Researcher: The target is an arsenate reductase (glutaredoxin) from Bdellovibrionales: MRDVIIFHNPKCSKSRETLELLKSNKIQPEIIEYLKTPLNKDKLLQLMALYKGDVRDFVRTKEDLFKELRPTITNKEEIATLLEKHPKLMERPLVVTSDRAAFGRPPEKVLELLT

The starting binder is an antibody Fv: VH: EVKLVESGGGLVKPGGSLKLSCAASGFDFNKYAMSWVRQTPEKRLEWVATIGPWRGRIYSLDSVKGRFTFFRDNARNTLYLQMSSLRSEDTAMYFCSRDSSDSELDYWGQGTLVTVSS VL: DVLMTQTPLSLPVGLGDQASISCRSSQSLLVGKGINFLEWYLQKPGQSPKLLIYKASNRFSGVPDRFSGSGSGTDFTLKISRVEAEDLGVYYCFQSLEAPLTFGGGTKLEIK

Co-folded model of the target and the binder:
Amino acid sequence: MRDVIIFHNPKCSKSRETLELLKSNKIQPEIIEYLKTPLNKDKLLQLMALYKGDVRDFVRTKEDLFKELRPTITNKEEIATLLEKHPKLMERPLVVTSDRAAFGRPPEKVLELLT
Amino acid sequence: EVKLVESGGGLVKPGGSLKLSCAASGFDFNKYAMSWVRQTPEKRLEWVATIGPWRGRIYSLDSVKGRFTFFRDNARNTLYLQMSSLRSEDTAMYFCSRDSSDSELDYWGQGTLVTVSS
Amino acid sequence: DVLMTQTPLSLPVGLGDQASISCRSSQSLLVGKGINFLEWYLQKPGQSPKLLIYKASNRFSGVPDRFSGSGSGTDFTLKISRVEAEDLGVYYCFQSLEAPLTFGGGTKLEIK
């Protein structure tokens, strides 16, 4: 069973393209708009545990807010604390399955979760 | 070692209720979807439901919606199936299975028998 | 709903023979760049089903290499290159792409 979740921002073109790509491949993801329903620290840590890349990928470091705060992001705990407080700093879309996660940047990358 | 053990099956009359359990061990239960599959007396296999690990999203057969309630207790590593309004066609061996995004229904329990007979 | 049709319903074979089981889906199970959401299971007498092949062609852990899966889209085949007594039982194909998830009707592999 494809139990897929997309952490979605409908104002982001990559997030919309990734959602449509999943639908075109017969995947009906659960959509979580993380800016409207913010993730707590425990949930963020769970998401990072599914991700096999560098957990710093979760943080949008080019945002003006990130440059203003200049936070430490050297480990999962620091990243989770930052993103709980500032959800707009979270990279999107994030697509997760029961045991893996990928960012839809480019959108096609999320199809690797199916392999 | 992945291990799944179903229990709670039995003989019930039509319209009756029964609660099935599936005790899981040997893996991180919180990270896996879990499924119920039943096998009829004619040996047909029928997927019944899947419960996602993350938010407990439920996918199920339309024929059991409103009669079967599916839930999981991640703290106890246990999957549950509450059956009500049972019908003769619900008679089956009920298996739980781990539902992996890699290998799908990869480990199965031994099953628990549900017999619905007047 | 995706209908899964297995043939044959019964397959008598001699020990050491090759066996071939067909599964056809009413809709394509192919996603992306060649991922087919089709599984094969073996249920031996008195046992629960056991996974043999996932995503059409990948052998699950501990499955002997005499089992192979092939096919794509709507047509799939399980082959057993040299049947052994322990291979007897009922084989089921399963589509794992679209709910309601559905099994084939089964193929009974038996001696003679």

Where does it sit?

Modeller: It covers the target's N-terminal Met1, Arg2 and Asp3, the stretch around Asn25 to Ile32, a hydrophobic patch including Ile5 and Leu47, the Ser98 to Arg100 loop, and the C-terminal Leu114 and Thr115. Every structure and binding outcome here is computed rather than measured. Binder residues carry H: or L: for the heavy or light chain, numbered sequentially along each, and target residues have no prefix.

Researcher: Call the best design so far the parent. If it acquires H:Ser103→Asp, which way does binding move?

Modeller: Sharply downward, the prediction says. The serine in CDR-H3 has no steady target contact, and the variant cannot be placed reliably, so contacts don't explain the drop. Extra negative charge may be unwelcome in an already acidic loop.

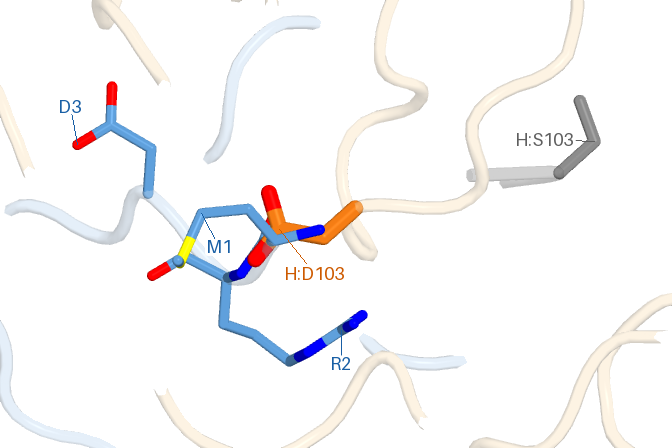
H:Ser103→Asp is laid onto the parent's pose, with the old side chain gray, the new one orange, and target Met1, Arg2 and Asp3 blue. Here and below, any dashes link polar atoms that lie close in one sampled model; the discussion ignores those that don't recur across predictions.

Researcher: Does a variant with L:Val31→Ile, L:Lys33→Val and L:Ser96→Ile bind better or worse?

Modeller: Far worse, as modelled. In the parent, L:Val31 rests against Asn25, L:Ser96 hydrogen-bonds to Arg2 through its backbone, and L:Lys33 has no stable partner. The variant has no trustworthy pose, and no single mutation can be blamed.

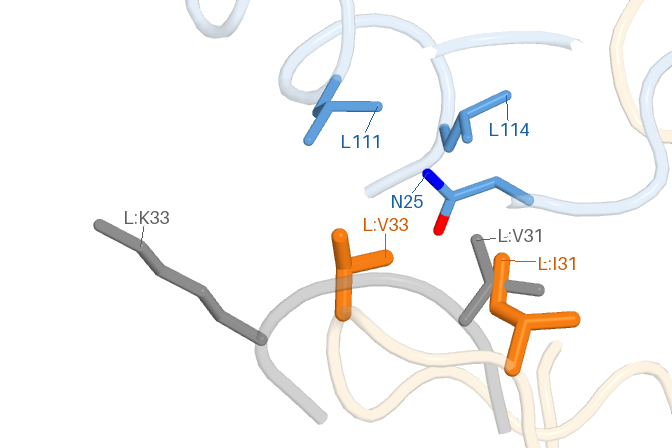
L:Val31→Ile and L:Lys33→Val are shown with target Asn25, Leu111 and Leu114.

Researcher: Do L:Gly32→Glu, L:Ser96→Ile and L:Leu97→Ile together favour or disfavour binding?

Modeller: They strongly favour predicted binding, and this variant becomes the parent. L:Glu32 in CDR-L1 keeps glycine's backbone hydrogen bond to Asn25, adds a side-chain bond to it, and lies against Asn25 and Leu111. In CDR-L3, L:Ile96 loses the Arg2 bond and only grazes the target, while L:Ile97 meets Lys26 as leucine did. The pose shifts, bringing CDR-H1 against Ser98 and Asp3. Glutamate's reach plausibly helps, but the credit belongs to the set.

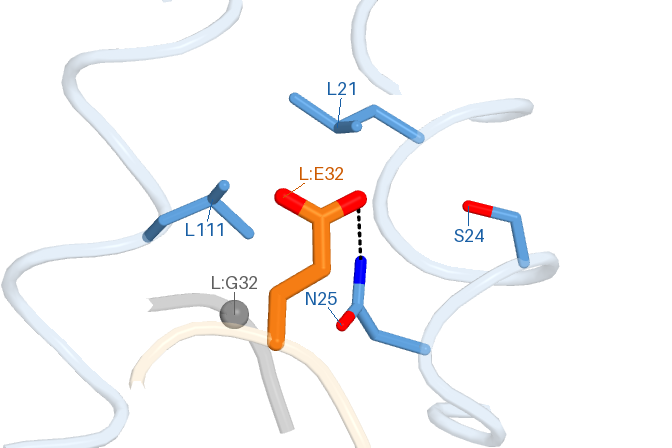
L:Gly32→Glu is shown with target Leu21, Ser24, Asn25 and Leu111.

Researcher: Would ordering L:Lys33→Val alone give me a better binder than I have now?

Modeller: Yes, a better one is predicted, and the mutation carries forward. In this parent the lysine lies against Leu111 and Thr115. Valine keeps Leu111 and adds packing and a backbone hydrogen bond to Asn25, while L:Glu32 moves its side-chain bond to Ser24. A compact nonpolar group seems to suit this spot, although it was part of an earlier losing set.

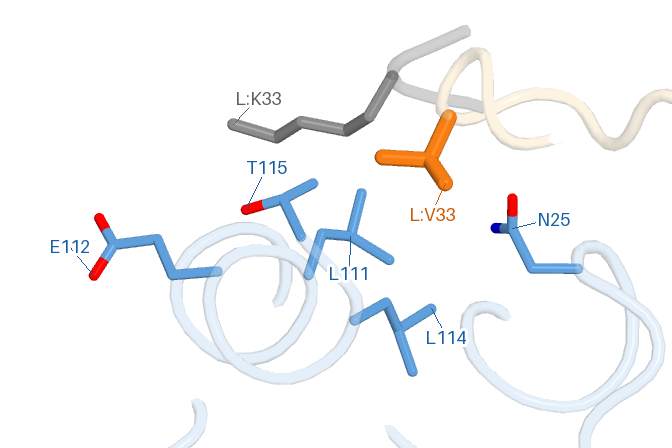
L:Lys33→Val is shown with target Asn25, Leu111, Leu114 and Thr115.

Researcher: If the parent acquires H:Ser100→Gly, where does binding go?

Modeller: Upward in the prediction, making this the new parent. Serine only brushes Asp3 and Ser98, whereas glycine forms a backbone-to-backbone hydrogen bond with Met1, as H:Ser103 now does too. Glycine's small size and flexibility probably let CDR-H3 settle around the target's N-terminus.

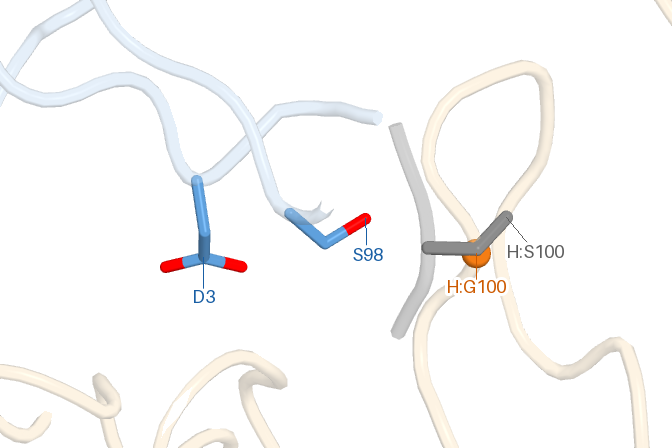
H:Ser100→Gly is shown with target Asp3 and Ser98.

Researcher: I'm considering H:Tyr59→Thr, H:Ser103→Lys and L:Ile35→Arg together. Better or worse?

Modeller: Worse; predicted binding drops. Threonine lacks tyrosine's hydrogen bond to Asp3, presumably being too short, and heavy positions 100 and 103 lose their backbone bonds to Met1. L:Arg35 trades packing against Leu114 for a bond to its backbone and contact with Met1. The individual effects can't be separated.

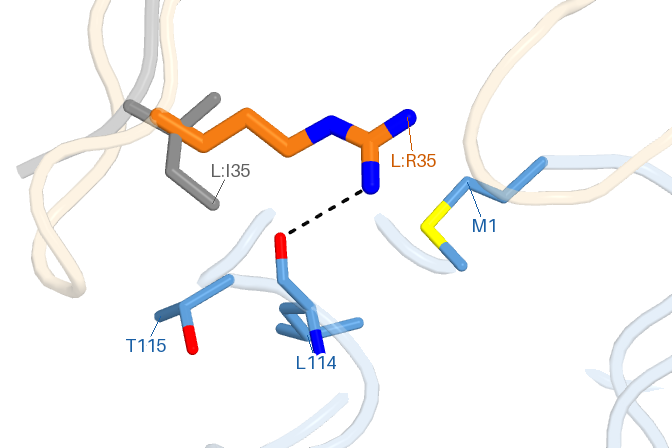
L:Ile35→Arg is shown with target Met1, Leu114 and Thr115.

Researcher: Does H:Gly100→Met favour or disfavour binding?

Modeller: It heavily disfavours computed binding. The backbone bond to Met1 disappears, and the new side chain finds no lasting partner. H:Ser101 also loses its hydrogen bond to Asp99, and H:Asp102 its salt bridge to Arg100. Despite new contacts elsewhere, bulk here appears to disrupt the loop's fit.

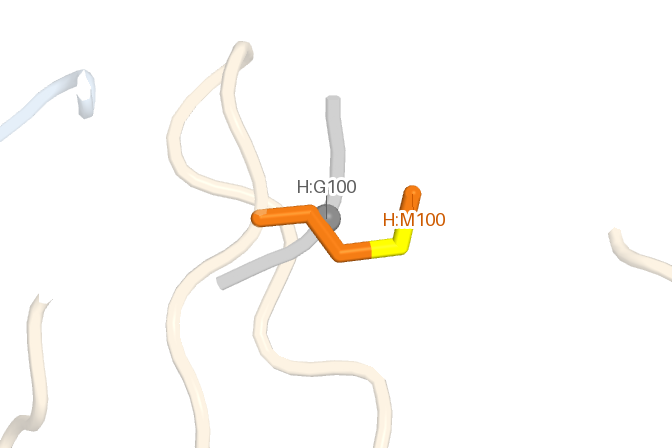
H:Gly100→Met is shown with no target residue close enough to draw.

Researcher: Would H:Ala33→Gly, H:Asp102→Gly and L:Glu32→Ile give me a better binder?

Modeller: No, a far worse one is expected. The mutations remove the methyl group against Asp3, the charge paired with Arg100, and the carboxylate bonded to Ser24. Any of these could matter, but no dependable pose emerges to show what happens instead.

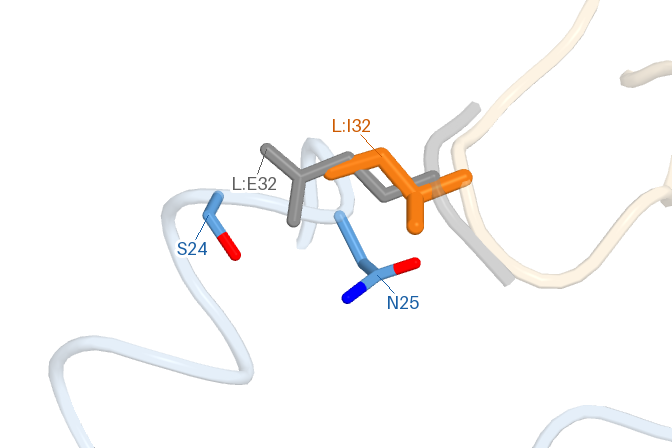
L:Glu32→Ile is shown with target Ser24 and Asn25.

Researcher: With H:Asp102→Pro, H:Glu104→Gln and L:Phe37→Tyr, which direction does binding take?

Modeller: Downward, according to the model. Proline gives up the Arg100 salt bridge, and glutamine loses glutamate's hydrogen bonds to the Met1 and Arg2 backbone. L:Tyr37 bonds to the Asn25 backbone in place of packing against Met1 and Ile27. A loosened CDR-H3 is a plausible cause, though this variant doesn't isolate it.

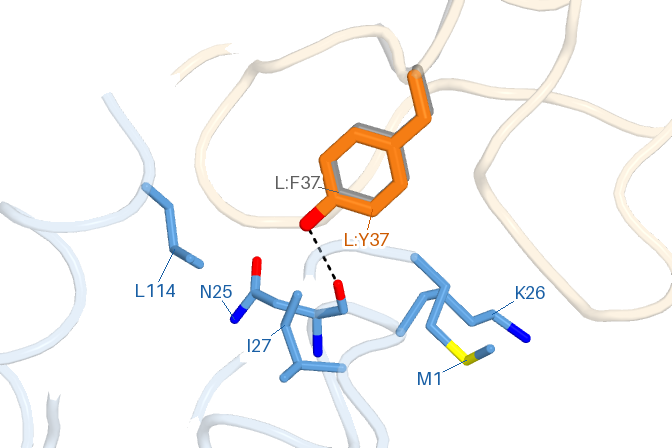
L:Phe37→Tyr is shown with target Met1, Asn25, Lys26, Ile27 and Leu114.

Researcher: Does the L:Ile35→Val variant bind better or worse than the parent?

Modeller: Neither; predicted binding is about the same, so isoleucine stays. It touches Leu114, while valine touches Thr115. This part of CDR-L1 apparently accepts either branched nonpolar side chain.

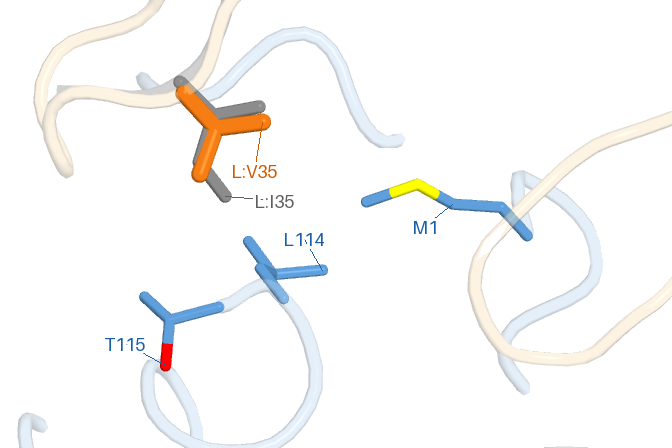
L:Ile35→Val is shown with target Met1, Leu114 and Thr115.

Researcher: Do H:Arg55→Gly, H:Gly100→Ala and L:Glu98→Asp favour or disfavour binding?

Modeller: They disfavour it in the prediction. H:Gly55 keeps the backbone bond to Glu30 but loses arginine's packing against Ile32 and Thr37. H:Ala100 loses the Met1 bond, consistent with a preference for glycine. L:Asp98 gains a salt bridge to Lys26, which doesn't rescue the combination.

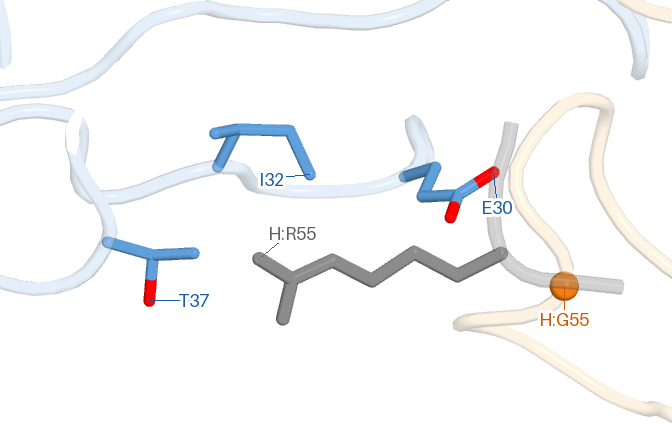
H:Arg55→Gly is shown with target Glu30, Ile32 and Thr37.

Researcher: Would ordering H:Trp54→Arg get me a better binder?

Modeller: No, the modelled binder is far worse. This CDR-H2 tryptophan nestles among Ile5, Phe7, Ile32, Leu39, Lys43 and Leu47. The arginine variant has no convincing placement, probably because a flexible, charged side chain cannot replace a broad ring on this mostly hydrophobic patch.

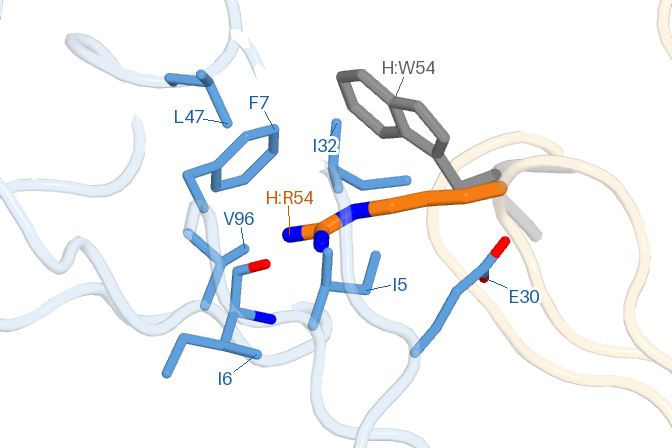
H:Trp54→Arg is laid onto the parent's pose beside target Ile5, Phe7, Ile32 and Leu47.

Researcher: If the parent takes L:Phe37→Met, how does binding move?

Modeller: Probably nowhere; the prediction stays flat and phenylalanine remains. Methionine keeps the Met1 contact and loses Ile27, suggesting that nonpolar contact is enough here without an aromatic ring.

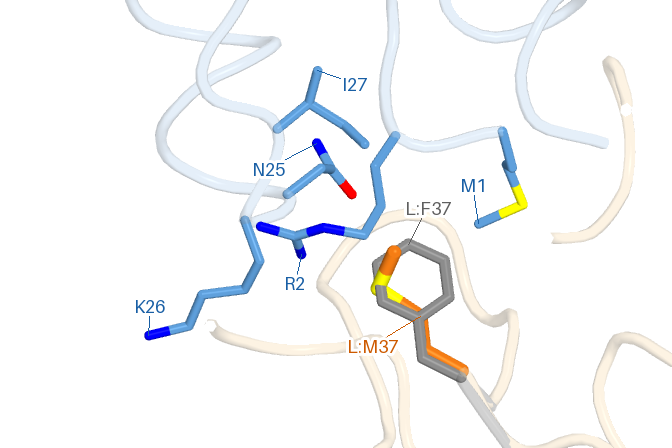
L:Phe37→Met is shown with target Met1, Arg2, Asn25, Lys26 and Ile27.

Researcher: Is H:Asp102→Gly on its own better or worse?

Modeller: Worse; computed binding falls. The salt bridge to Arg100 goes, and glycine merely skims Met1 and Asp3. H:Thr50 and H:Asp99 pick up Arg2 without making up the loss, which supports a real role for the Arg100 pairing.

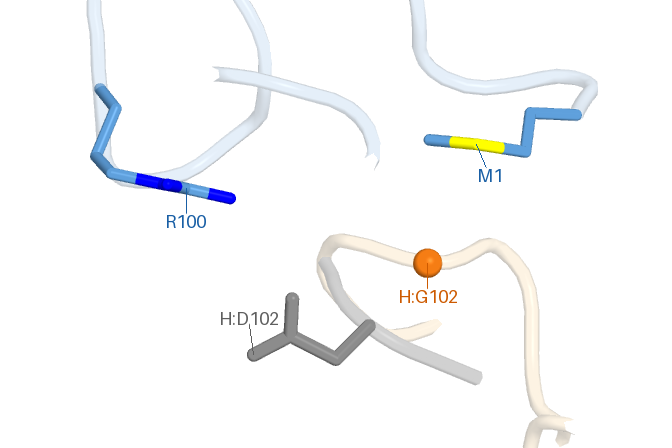
H:Asp102→Gly is shown with target Met1 and Arg100.

Researcher: Does H:Arg57→Asn favour or disfavour binding?

Modeller: It is predicted to disfavour binding. Arginine in CDR-H2 hydrogen-bonds to the backbone of Gln28 and Pro29 and lies along Glu30. Asparagine stays against Glu30 and, like its neighbours, gains a backbone bond to it, but seems too short to replace arginine's bonds.

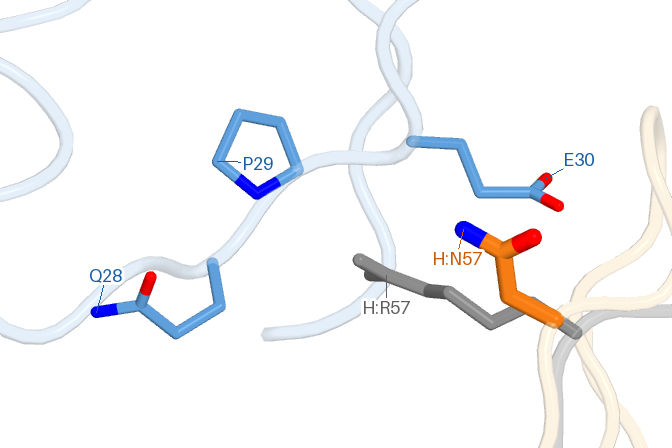
H:Arg57→Asn is shown with target Gln28, Pro29 and Glu30.

Researcher: Which design comes out best overall?

Modeller: The one carrying H:Ser100→Gly, L:Gly32→Glu, L:Lys33→Val, L:Ser96→Ile and L:Leu97→Ile. Its interface is confidently modelled, and it is predicted to bind far better than the start.

Its sequence is: VH: EVKLVESGGGLVKPGGSLKLSCAASGFDFNKYAMSWVRQTPEKRLEWVATIGPWRGRIYSLDSVKGRFTFFRDNARNTLYLQMSSLRSEDTAMYFCSRDGSDSELDYWGQGTLVTVSS VL: DVLMTQTPLSLPVGLGDQASISCRSSQSLLVEVGINFLEWYLQKPGQSPKLLIYKASNRFSGVPDRFSGSGSGTDFTLKISRVEAEDLGVYYCFQIIEAPLTFGGGTKLEIK

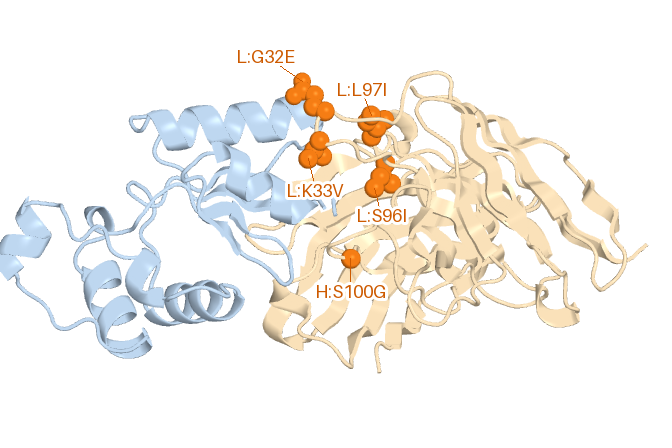
The whole final complex shows the target in pale blue and the binder in pale orange, with side chains that differ from the start as orange spheres.

Researcher: What does this target want from a binder?

Modeller: In CDR-H2, the predictions favour a large aromatic at H:Trp54 for the hydrophobic patch and a long hydrogen-bond donor at H:Arg57. In CDR-H3, they favour H:Gly100, whose backbone meets Met1, and an acid at H:Asp102 facing Arg100. In CDR-L1, they favour compact, nonpolar L:Val33 against Asn25 and Leu111.

Support for L:Glu32 beside Ser24, for L:Ile96 and L:Ile97, and for keeping H:Arg55, H:Tyr59 and H:Glu104 comes only from combined mutations, so it is less certain. L:Ile35 and L:Phe37 each tolerate the nonpolar replacement tried.

The predictions argue against bulk at heavy position 100, aspartate at heavy position 103, arginine in place of H:Trp54, and shortening H:Arg57 or H:Asp102. New polar contacts deserve caution when they come at the cost of the backbone bonds around Met1.